Researcher: A tryptophan on one of the target's helices sits among several binder side chains, some greasy and some acidic. The target is a DUF2867 domain-containing protein from Enterobacterales, and the binder is an 84-residue helical minibinder.

The target sequence is: MQTIRAVTLPSESRIAGLFTSPELADAFAITLPSDAPSGVESLARILLETPPLWFRMLLGCRDAFVKPFGIQTSSQLRKKLIDSAAAHIDFFPVISVEPHELVIGENDTHLDFRTSVLVRKCRESNKQEVVVTSVVRCHNTLGKGYILLIAPFHRMVVRSMLKRAARKGWR

The starting binder is: QKPPPFTPEMAREYLKKIEKAAKEGNLKEALKLTVTFVKRAAKEEDDDPEEAAALAVFVLAAGLLGKPGESYLRLLFGSSPSSQ

Predicted complex (target, then binder):
């Protein structure tokens, strides 16, 4: 079974140096089996469109919880994003697609974020690896406070996404 | 010994109970149901149920913040489409 590795931000990534002093910057890598898709778009869709089952269930619980208060559900937010003209994977805008790196992200009043899926050759083998890199720049104290609180959960979710993709054989 | 596996019917019943509890202002019960449900789902995927429970508490609290909470939920996935 492939091991998920915390790695330094890949210098070849379009987003590794995008923000001068990002409030969040991390990267996680996993070695791909030889029969995995080699295309970055295919790998990004596998990672981003099939989050862990427990997390999908959590969002359902969140929707049930907030619905009586008139707060927008994740389904309603998803519909707004689909109605936009921007290219997206599921619900997030695709910023760029290059042969070995796909970048998604969004700018918001509290923070800007970018996440990339990068495919590269492993340093110590003939196999390929996928690297998921995330960077966040905050615009205000509320954004900074939020990032402090969510950073461990963000890492957990990214690792769970990689683990699920590997368990399913990147299909 | 161990809880029964998930079924679609069980998931729907949990969601109905959570919505009902929230509508009645019983937020403690709604949280308890959410944590229980999410822990079971995480365990079935060999993920850490206590980490999933901690995230469940945070996601519900952030959801009550309205629009700022929704933006932060999108970031939580690093762009996961299901987070919102």
């Amino acid at each position: 079974m492939q091991t998920i590795r915390a790695v330094t931000l890949p210098s070849e990534s379009r987003i590794a140096g995008l923000f001068t002093s990002p409030e969040l910057a991390d990267a996680f890598a996993i070695t791909l089996p030889s029969d995995a898709p080699s295309g970055v778009e295919s790998l990004a869709r596998i990672l981003l469109e099939t989050p862990p089952l427990w997390f999908r269930m959590l969002l359902g619980c969140r929707d049930a919880f907030v619905k009586p208060f008139g707060i927008q559900t994740s389904s309603q937010l998803r519909k707004k994003l689909i109605d936009s003209a921007a290219a997206h994977i599921d619900f997030f805008p695709v910023i760029s697609v290059e042969p070995h790196e796909l970048v998604i992200g969004e700018n918001d009043t509290h923070l800007d974020f970018r996440t990339s899926v990068l495919v590269r050759k492993c340093r110590e083998s003939n196999k390929q690896e996928v690297v998921v890199t995330s960077v966040v720049r905050c615009h205000n104290t509320l954004g900074k406070g939020y990032i402090l609180l969510i950073a461990p959960f963000h890492r957990m979710v990214v690792r769970s996404m990689l683990k699920r993709a590997a368990r399913k054989g990147w299909r | 010994q161990k809880p029964p596996p998930f079924t679609p019917e069980m998931a729907r019943e949990y969601l109905k109970k959570i919505e009902k509890a929230a509508k009645e202002g019983n937020l403690k019960e709604a949280l308890k149901l959410t944590v229980t449900f999410v822990k079971r789902a995480a365990k079935e995927e060999d993920d850490d149920p206590e980490e999933a429970a901690a995230l469940a508490v945070f996601v519900l609290a952030a959801g009550l913040l309205g629009k700022p909470g929704e933006s932060y939920l999108r970031l939580l996935f690093g762009s996961s489409p299901s987070s919102q």

Modeller: That tryptophan is target W54. Binder helices 2 and 3 surround it, helix 1 lies along target C61 to P68, and helix 4 reaches strands bearing target D108 and F113. All structures and outcomes here are model predictions, untested by experiment. Each variant is compared with the parent sequence, the best design so far.

Researcher: If E45D and D47H were the only differences from the parent sequence, would binding remain the same?

Modeller: Yes, it is predicted to stay about the same. The shorter D45, on helix 2, keeps the hydrogen bonds to the backbone of target L53 and W54 but loses the salt bridge to R164. In the following loop, H47 gives up bonds to target W54 and K163, resting against W54 and M156 instead. The pose shifts, and both salt bridges appear dispensable here.

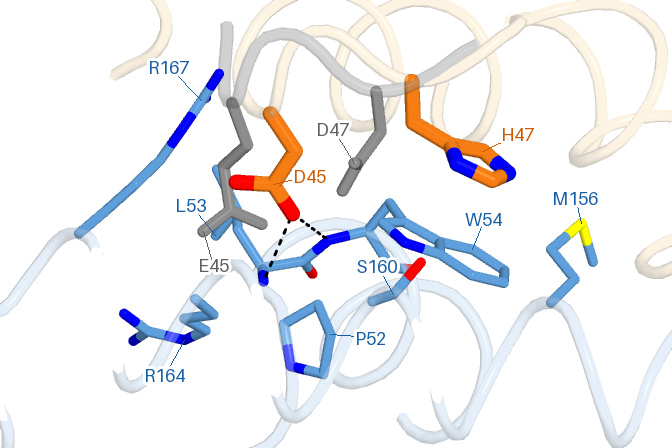
E45D and D47H near target W54, M156 and R164, with old side chains gray, new ones orange and target residues blue. These views use one predicted model apiece and draw its polar contacts as dashes; the description keeps to bonds found in a majority of the models.

Researcher: How does the D47L and S71H variant compare with the parent sequence in affinity?

Modeller: It is predicted to fall far short, with no reliable pose. Leucine cannot make D47's polar bonds, and histidine replaces a small helix 4 serine that hydrogen-bonds to target D108. Since H47 is tolerated, losing the salt bridge alone seems an unlikely explanation.

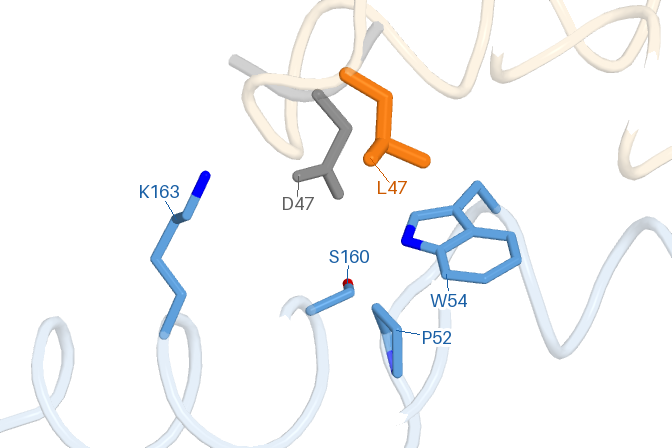
D47L beside target W54, S160 and K163.

Researcher: What do L60R and L76K do to the strength of the complex?

Modeller: They weaken it greatly in the prediction, leaving the binder's placement uncertain. Binder L60 on helix 3 touches target R62 and F65, and L76 on helix 4 touches target F55. Positive charges probably suit these aromatic surroundings poorly, though either mutation could be responsible.

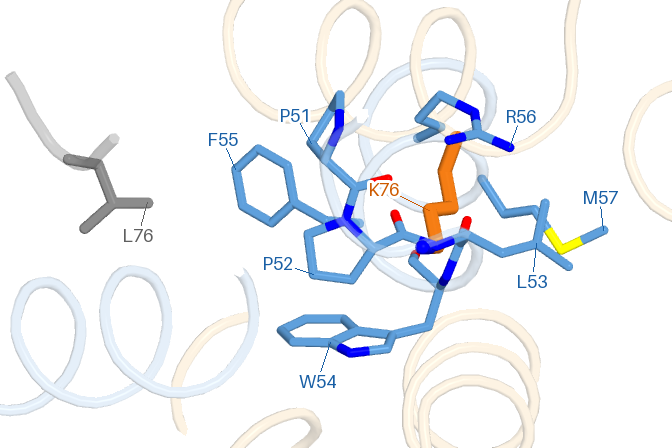
L76K near target W54 and F55, laid onto the parent's pose.

Researcher: Do E45L and Y72F make this a better or a worse binder?

Modeller: A much worse one, by prediction, with no dependable arrangement. Leucine cannot reproduce E45's side-chain hydrogen bonds to target L53 and W54, and phenylalanine lacks the hydroxyl that links Y72, on helix 4, to the backbone of target G143. Either loss might matter.

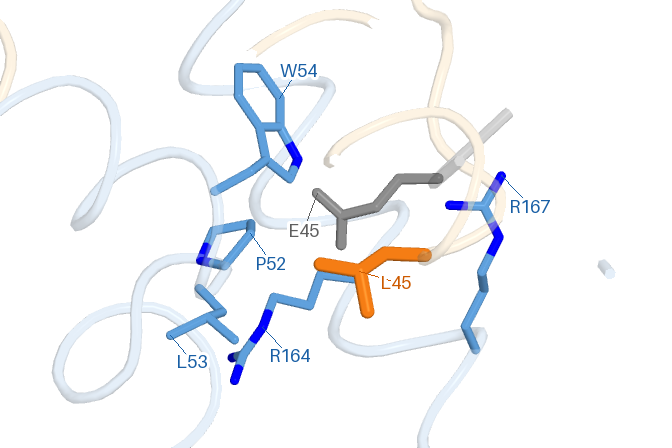
E45L near target L53, W54 and R164.

Researcher: With F37Y and L75V, would binding remain the same?

Modeller: Yes, the modelled affinity is similar. Y37 on helix 2 covers target M57 and C61 just as phenylalanine does. On helix 4, L75 reaches target L111, F113, V136 and I147, whereas the shorter valine meets only I150. Leucine apparently gains little from that pocket.

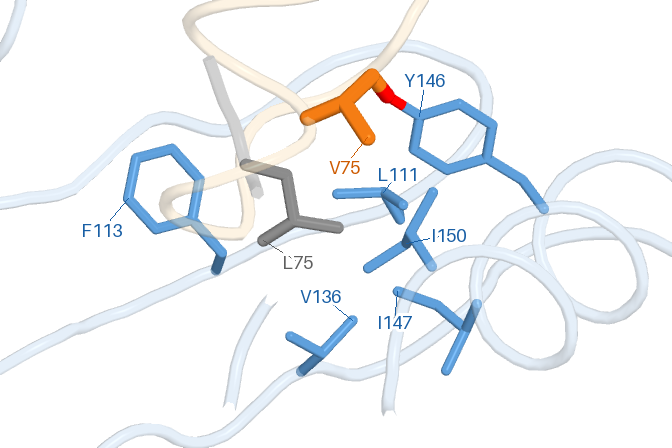
L75V among target L111, F113, V136 and I150.

Researcher: How does L75F compare with the parent sequence?

Modeller: It outperforms it in predicted affinity. The ring keeps target F113 and V136, leaves L111 and I147, and reaches L24, S134, I150 and H154. It probably fills a mostly hydrophobic pocket that leucine and valine leave partly empty. L75F enters the parent sequence.

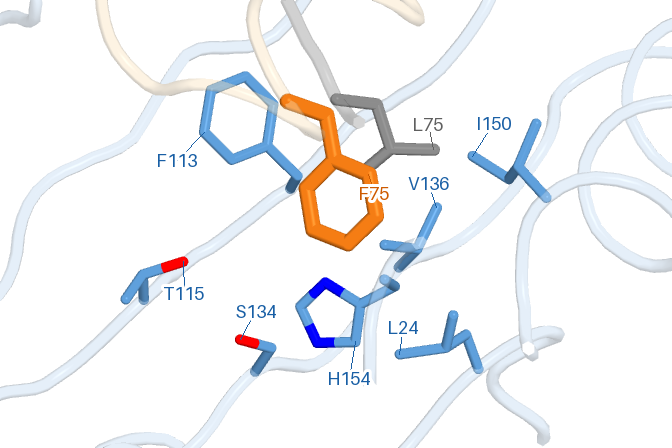
L75F among target L24, F113, V136 and H154.

Researcher: What do L15T and F37Y do to the complex's strength?

Modeller: Nothing notable is predicted. On helix 1, threonine keeps leucine's contact with target C61 but loses G60, while Y37 again lies on target M57 and C61. Both positions seem to tolerate a hydroxyl.

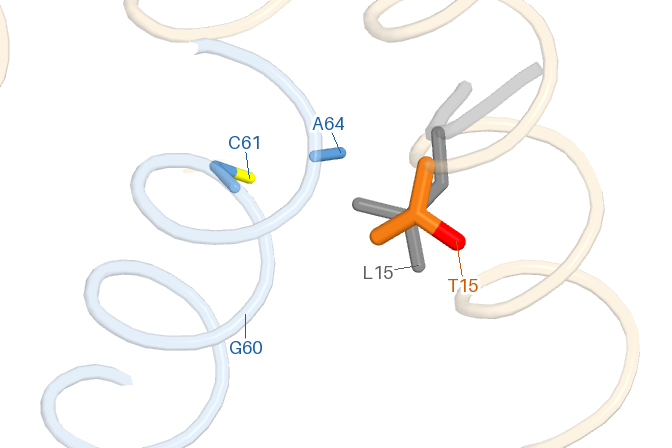
L15T beside target G60, C61 and A64.

Researcher: Does F37L give a better or a worse binder?

Modeller: Neither; computed binding stays comparable. Leucine covers the same sulfur-containing pair, target M57 and C61, so this spot seems to accept nonpolar bulk with or without a ring.

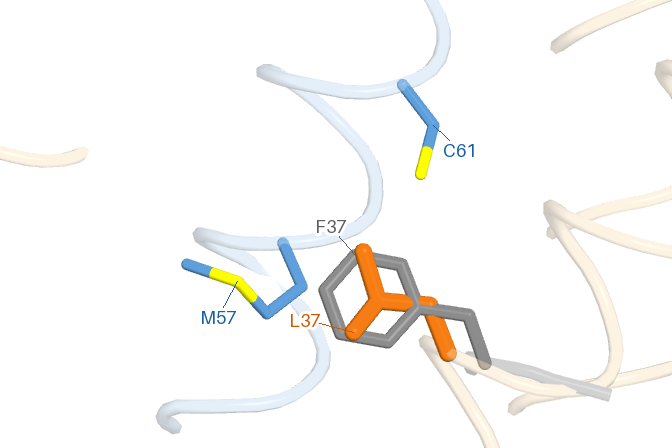
F37L against target M57 and C61.

Researcher: If I18K were the only difference, would binding remain the same?

Modeller: No, it is expected to drop sharply, and no convincing pose emerges. I18 on helix 1 nestles against target C61, A64 and F65. None of those offers lysine a countercharge, which likely explains the loss.

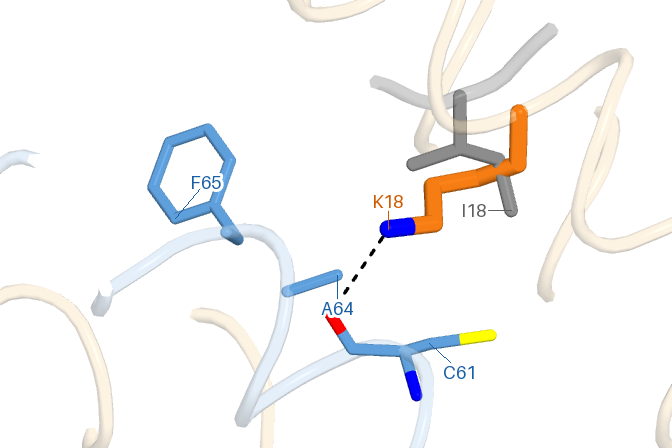
I18K near target C61, A64 and F65.

Researcher: How does the A62I and L76F variant compare?

Modeller: It falls short in predicted affinity. On helix 3, isoleucine presses on target Y146, which alanine only grazes. In this parent, L76 touches target F153, H154 and V157, and phenylalanine trades H154 for I150. Binder F75 also loses target L24 and S134, so the added bulk may unsettle its fit.

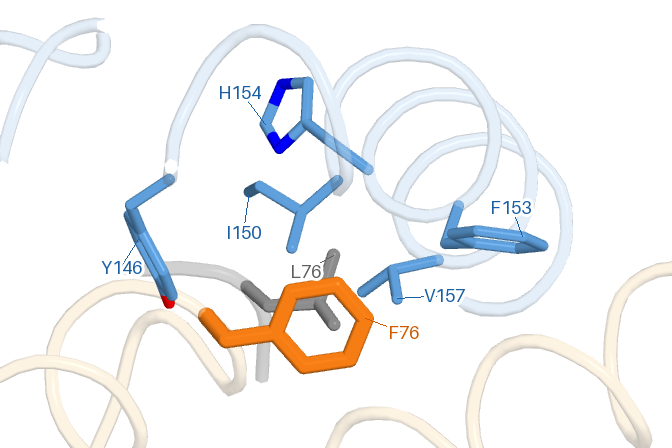
L76F among target I150, F153, H154 and V157.

Researcher: What do L15F and A22S do to the strength of the complex?

Modeller: They are predicted to strengthen it. F15 adds target M57 to leucine's contacts with G60 and C61. Further along helix 1, S22 stays against target F65 and P68 as alanine does, and adds a hydrogen bond to the F65 backbone. The wider ring, the new bond or both may help, and both mutations carry forward.

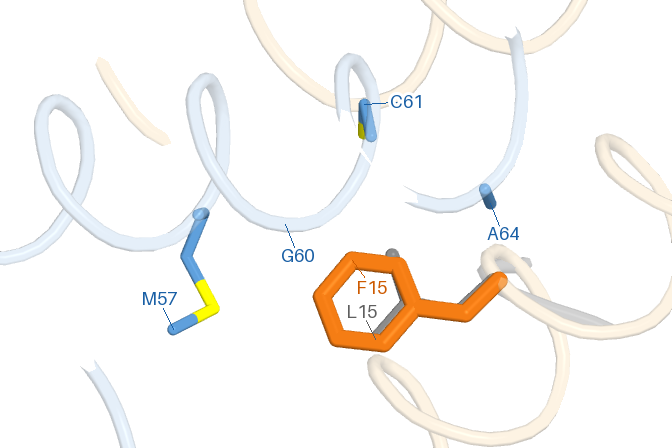
L15F beside target M57, G60 and C61.

Researcher: Do L60M and K67E make a better or a worse binder?

Modeller: A better one, according to the prediction. Flexible M60 remains on target F65 but no longer touches R62. On helix 4, binder K67 only brushes target H110, whereas glutamate hydrogen-bonds to it. That bond is a plausible contributor, though the two effects cannot be separated. Both join the parent sequence.

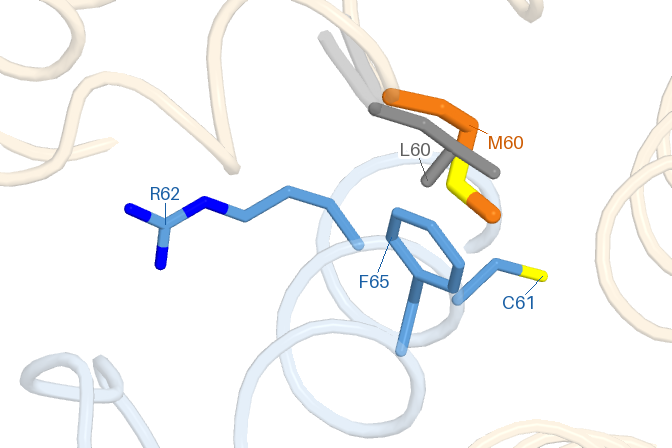
L60M near target R62 and F65.

Researcher: With Y72F and R74K, would binding remain the same?

Modeller: No, a large decrease is predicted. F72 loses the bond to target G143 and the contact with L111, touching Y146 and I150 instead. K74 on helix 4 keeps arginine's salt bridges to target E106 and D108, but binder E67 loses its bond to H110. Helix 4 may be less securely seated.

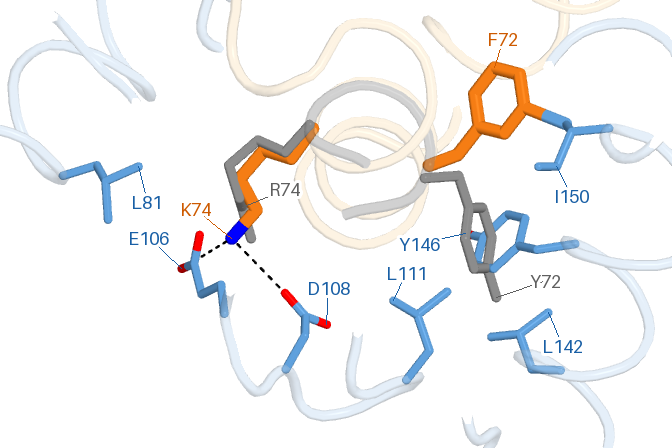
Y72F and R74K near target E106, D108, L111 and Y146.

Researcher: How does R74M compare with the parent sequence?

Modeller: Its predicted affinity falls far short. Uncharged methionine loses the salt bridges to target E106 and D108 and lies against L59. The pose shifts, taking binder V38 and E45 out of their packing with target W54. The acidic pair appears to need a positive partner.

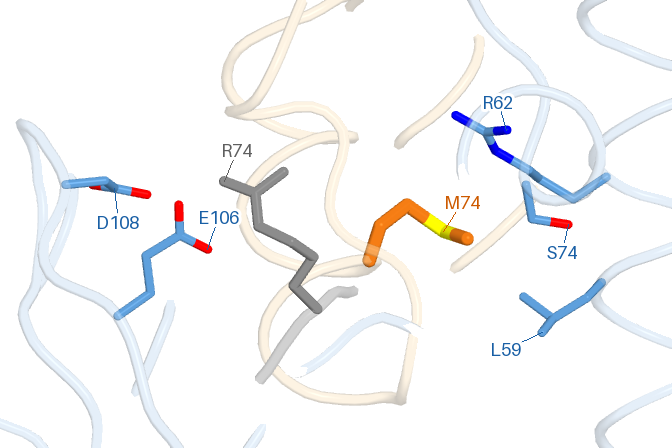
R74M near target L59, E106 and D108.

Researcher: What do R74K and P81L do to the complex's strength?

Modeller: They weaken it in the model. K74 again pairs with target E106 and D108. In the binder's tail, L81 meets target L59, S74 and F91, where proline has no lasting contact. Binder E70 loses its salt bridge to target R62. Charge alone may not replace arginine, but neither lysine variant isolates that mutation.

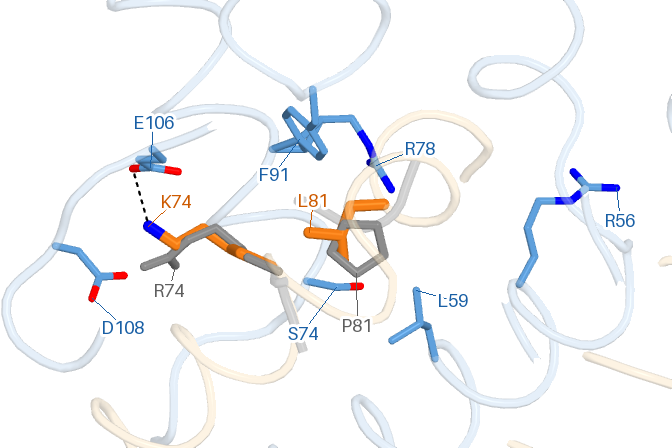
R74K and P81L near target L59, F91, E106 and D108.

Researcher: Do A62F and Y72F give a better or a worse binder?

Modeller: A worse one, as computed. F62 stays against target Y146 but lacks the backbone hydrogen bond that A62 makes to it in this parent. F72 adds target I147 and I150 to its contacts while losing the G143 hydrogen bond. Extra packing seemingly fails to make up for those bonds.

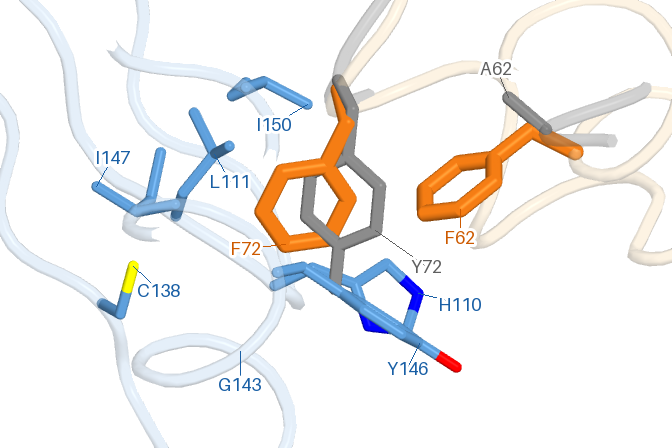
A62F and Y72F near target L111, G143, Y146 and I150.

Researcher: With A41T and L73Y, would binding remain the same?

Modeller: No, it is predicted to decrease greatly. On helix 2, T41 adds target L53 to alanine's contact with W54. On helix 4, Y73 leans on target R62, which leucine scarcely reaches. Binder E45 stops packing against target W54 and F37 leaves target C61, suggesting crowding, though which mutation causes it is unclear.

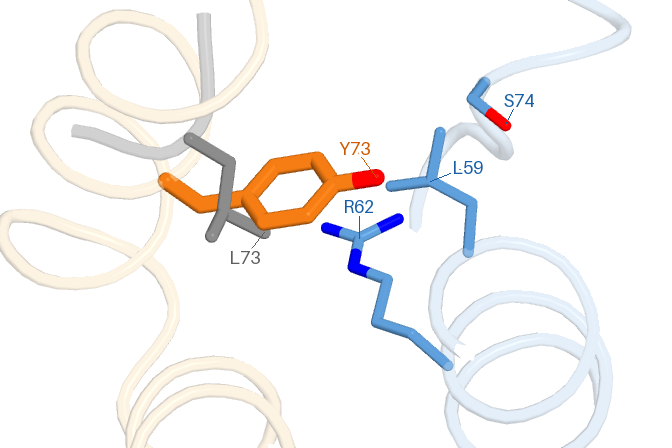
L73Y near target L59, R62 and S74.

Researcher: How does A62H compare with the parent sequence?

Modeller: It falls far short in predicted affinity. Histidine still touches target Y146 and forms a hydrogen bond to it in place of alanine's backbone bond, so the contacts do not explain so large a drop. Every variant enlarging this position fares worse, which suggests limited room.

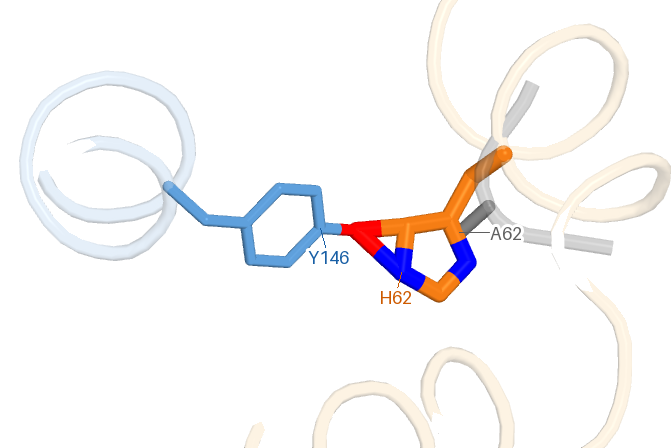
A62H beside target Y146.

Researcher: Which design comes out best overall?

Modeller: The one carrying L15F, A22S, L60M, K67E and L75F. It is predicted to bind far better than the start, with a confidently modelled interface.

Its sequence is: QKPPPFTPEMAREYFKKIEKASKEGNLKEALKLTVTFVKRAAKEEDDDPEEAAALAVFVMAAGLLGEPGESYLRFLFGSSPSSQ

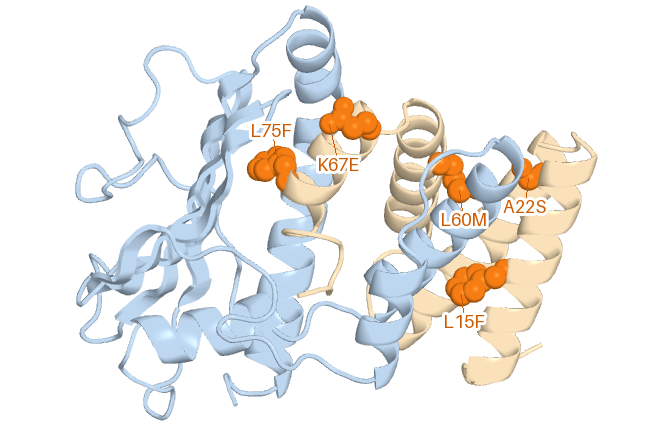
The final complex, with the target pale blue, the binder pale orange and side chains differing from the start as orange spheres.

Researcher: What does this target want from a binder?

Modeller: The predictions favor hydrophobic packing held in place by a few polar links. The clearest single-mutation evidence supports phenylalanine at binder position 75 in the target's F113 and V136 pocket, nonpolar I18 against target F65, R74 facing target E106 and D108, and a small A62 beside target Y146.

Paired mutations give weaker support to F15 with S22, M60 with E67, an acid at 45 bonding to the target's W54 backbone, and Y72 with its hydroxyl on target G143. Binder position 37 accepts phenylalanine, tyrosine or leucine.

The predictions disfavor lysine at 18, removing the charge at 74 and enlarging 62. Less certainly, they disfavor positive charges at 60 and 76, leucine at 45 or 47, and added bulk at 41, 71, 73 or 76, even where it brings new contacts.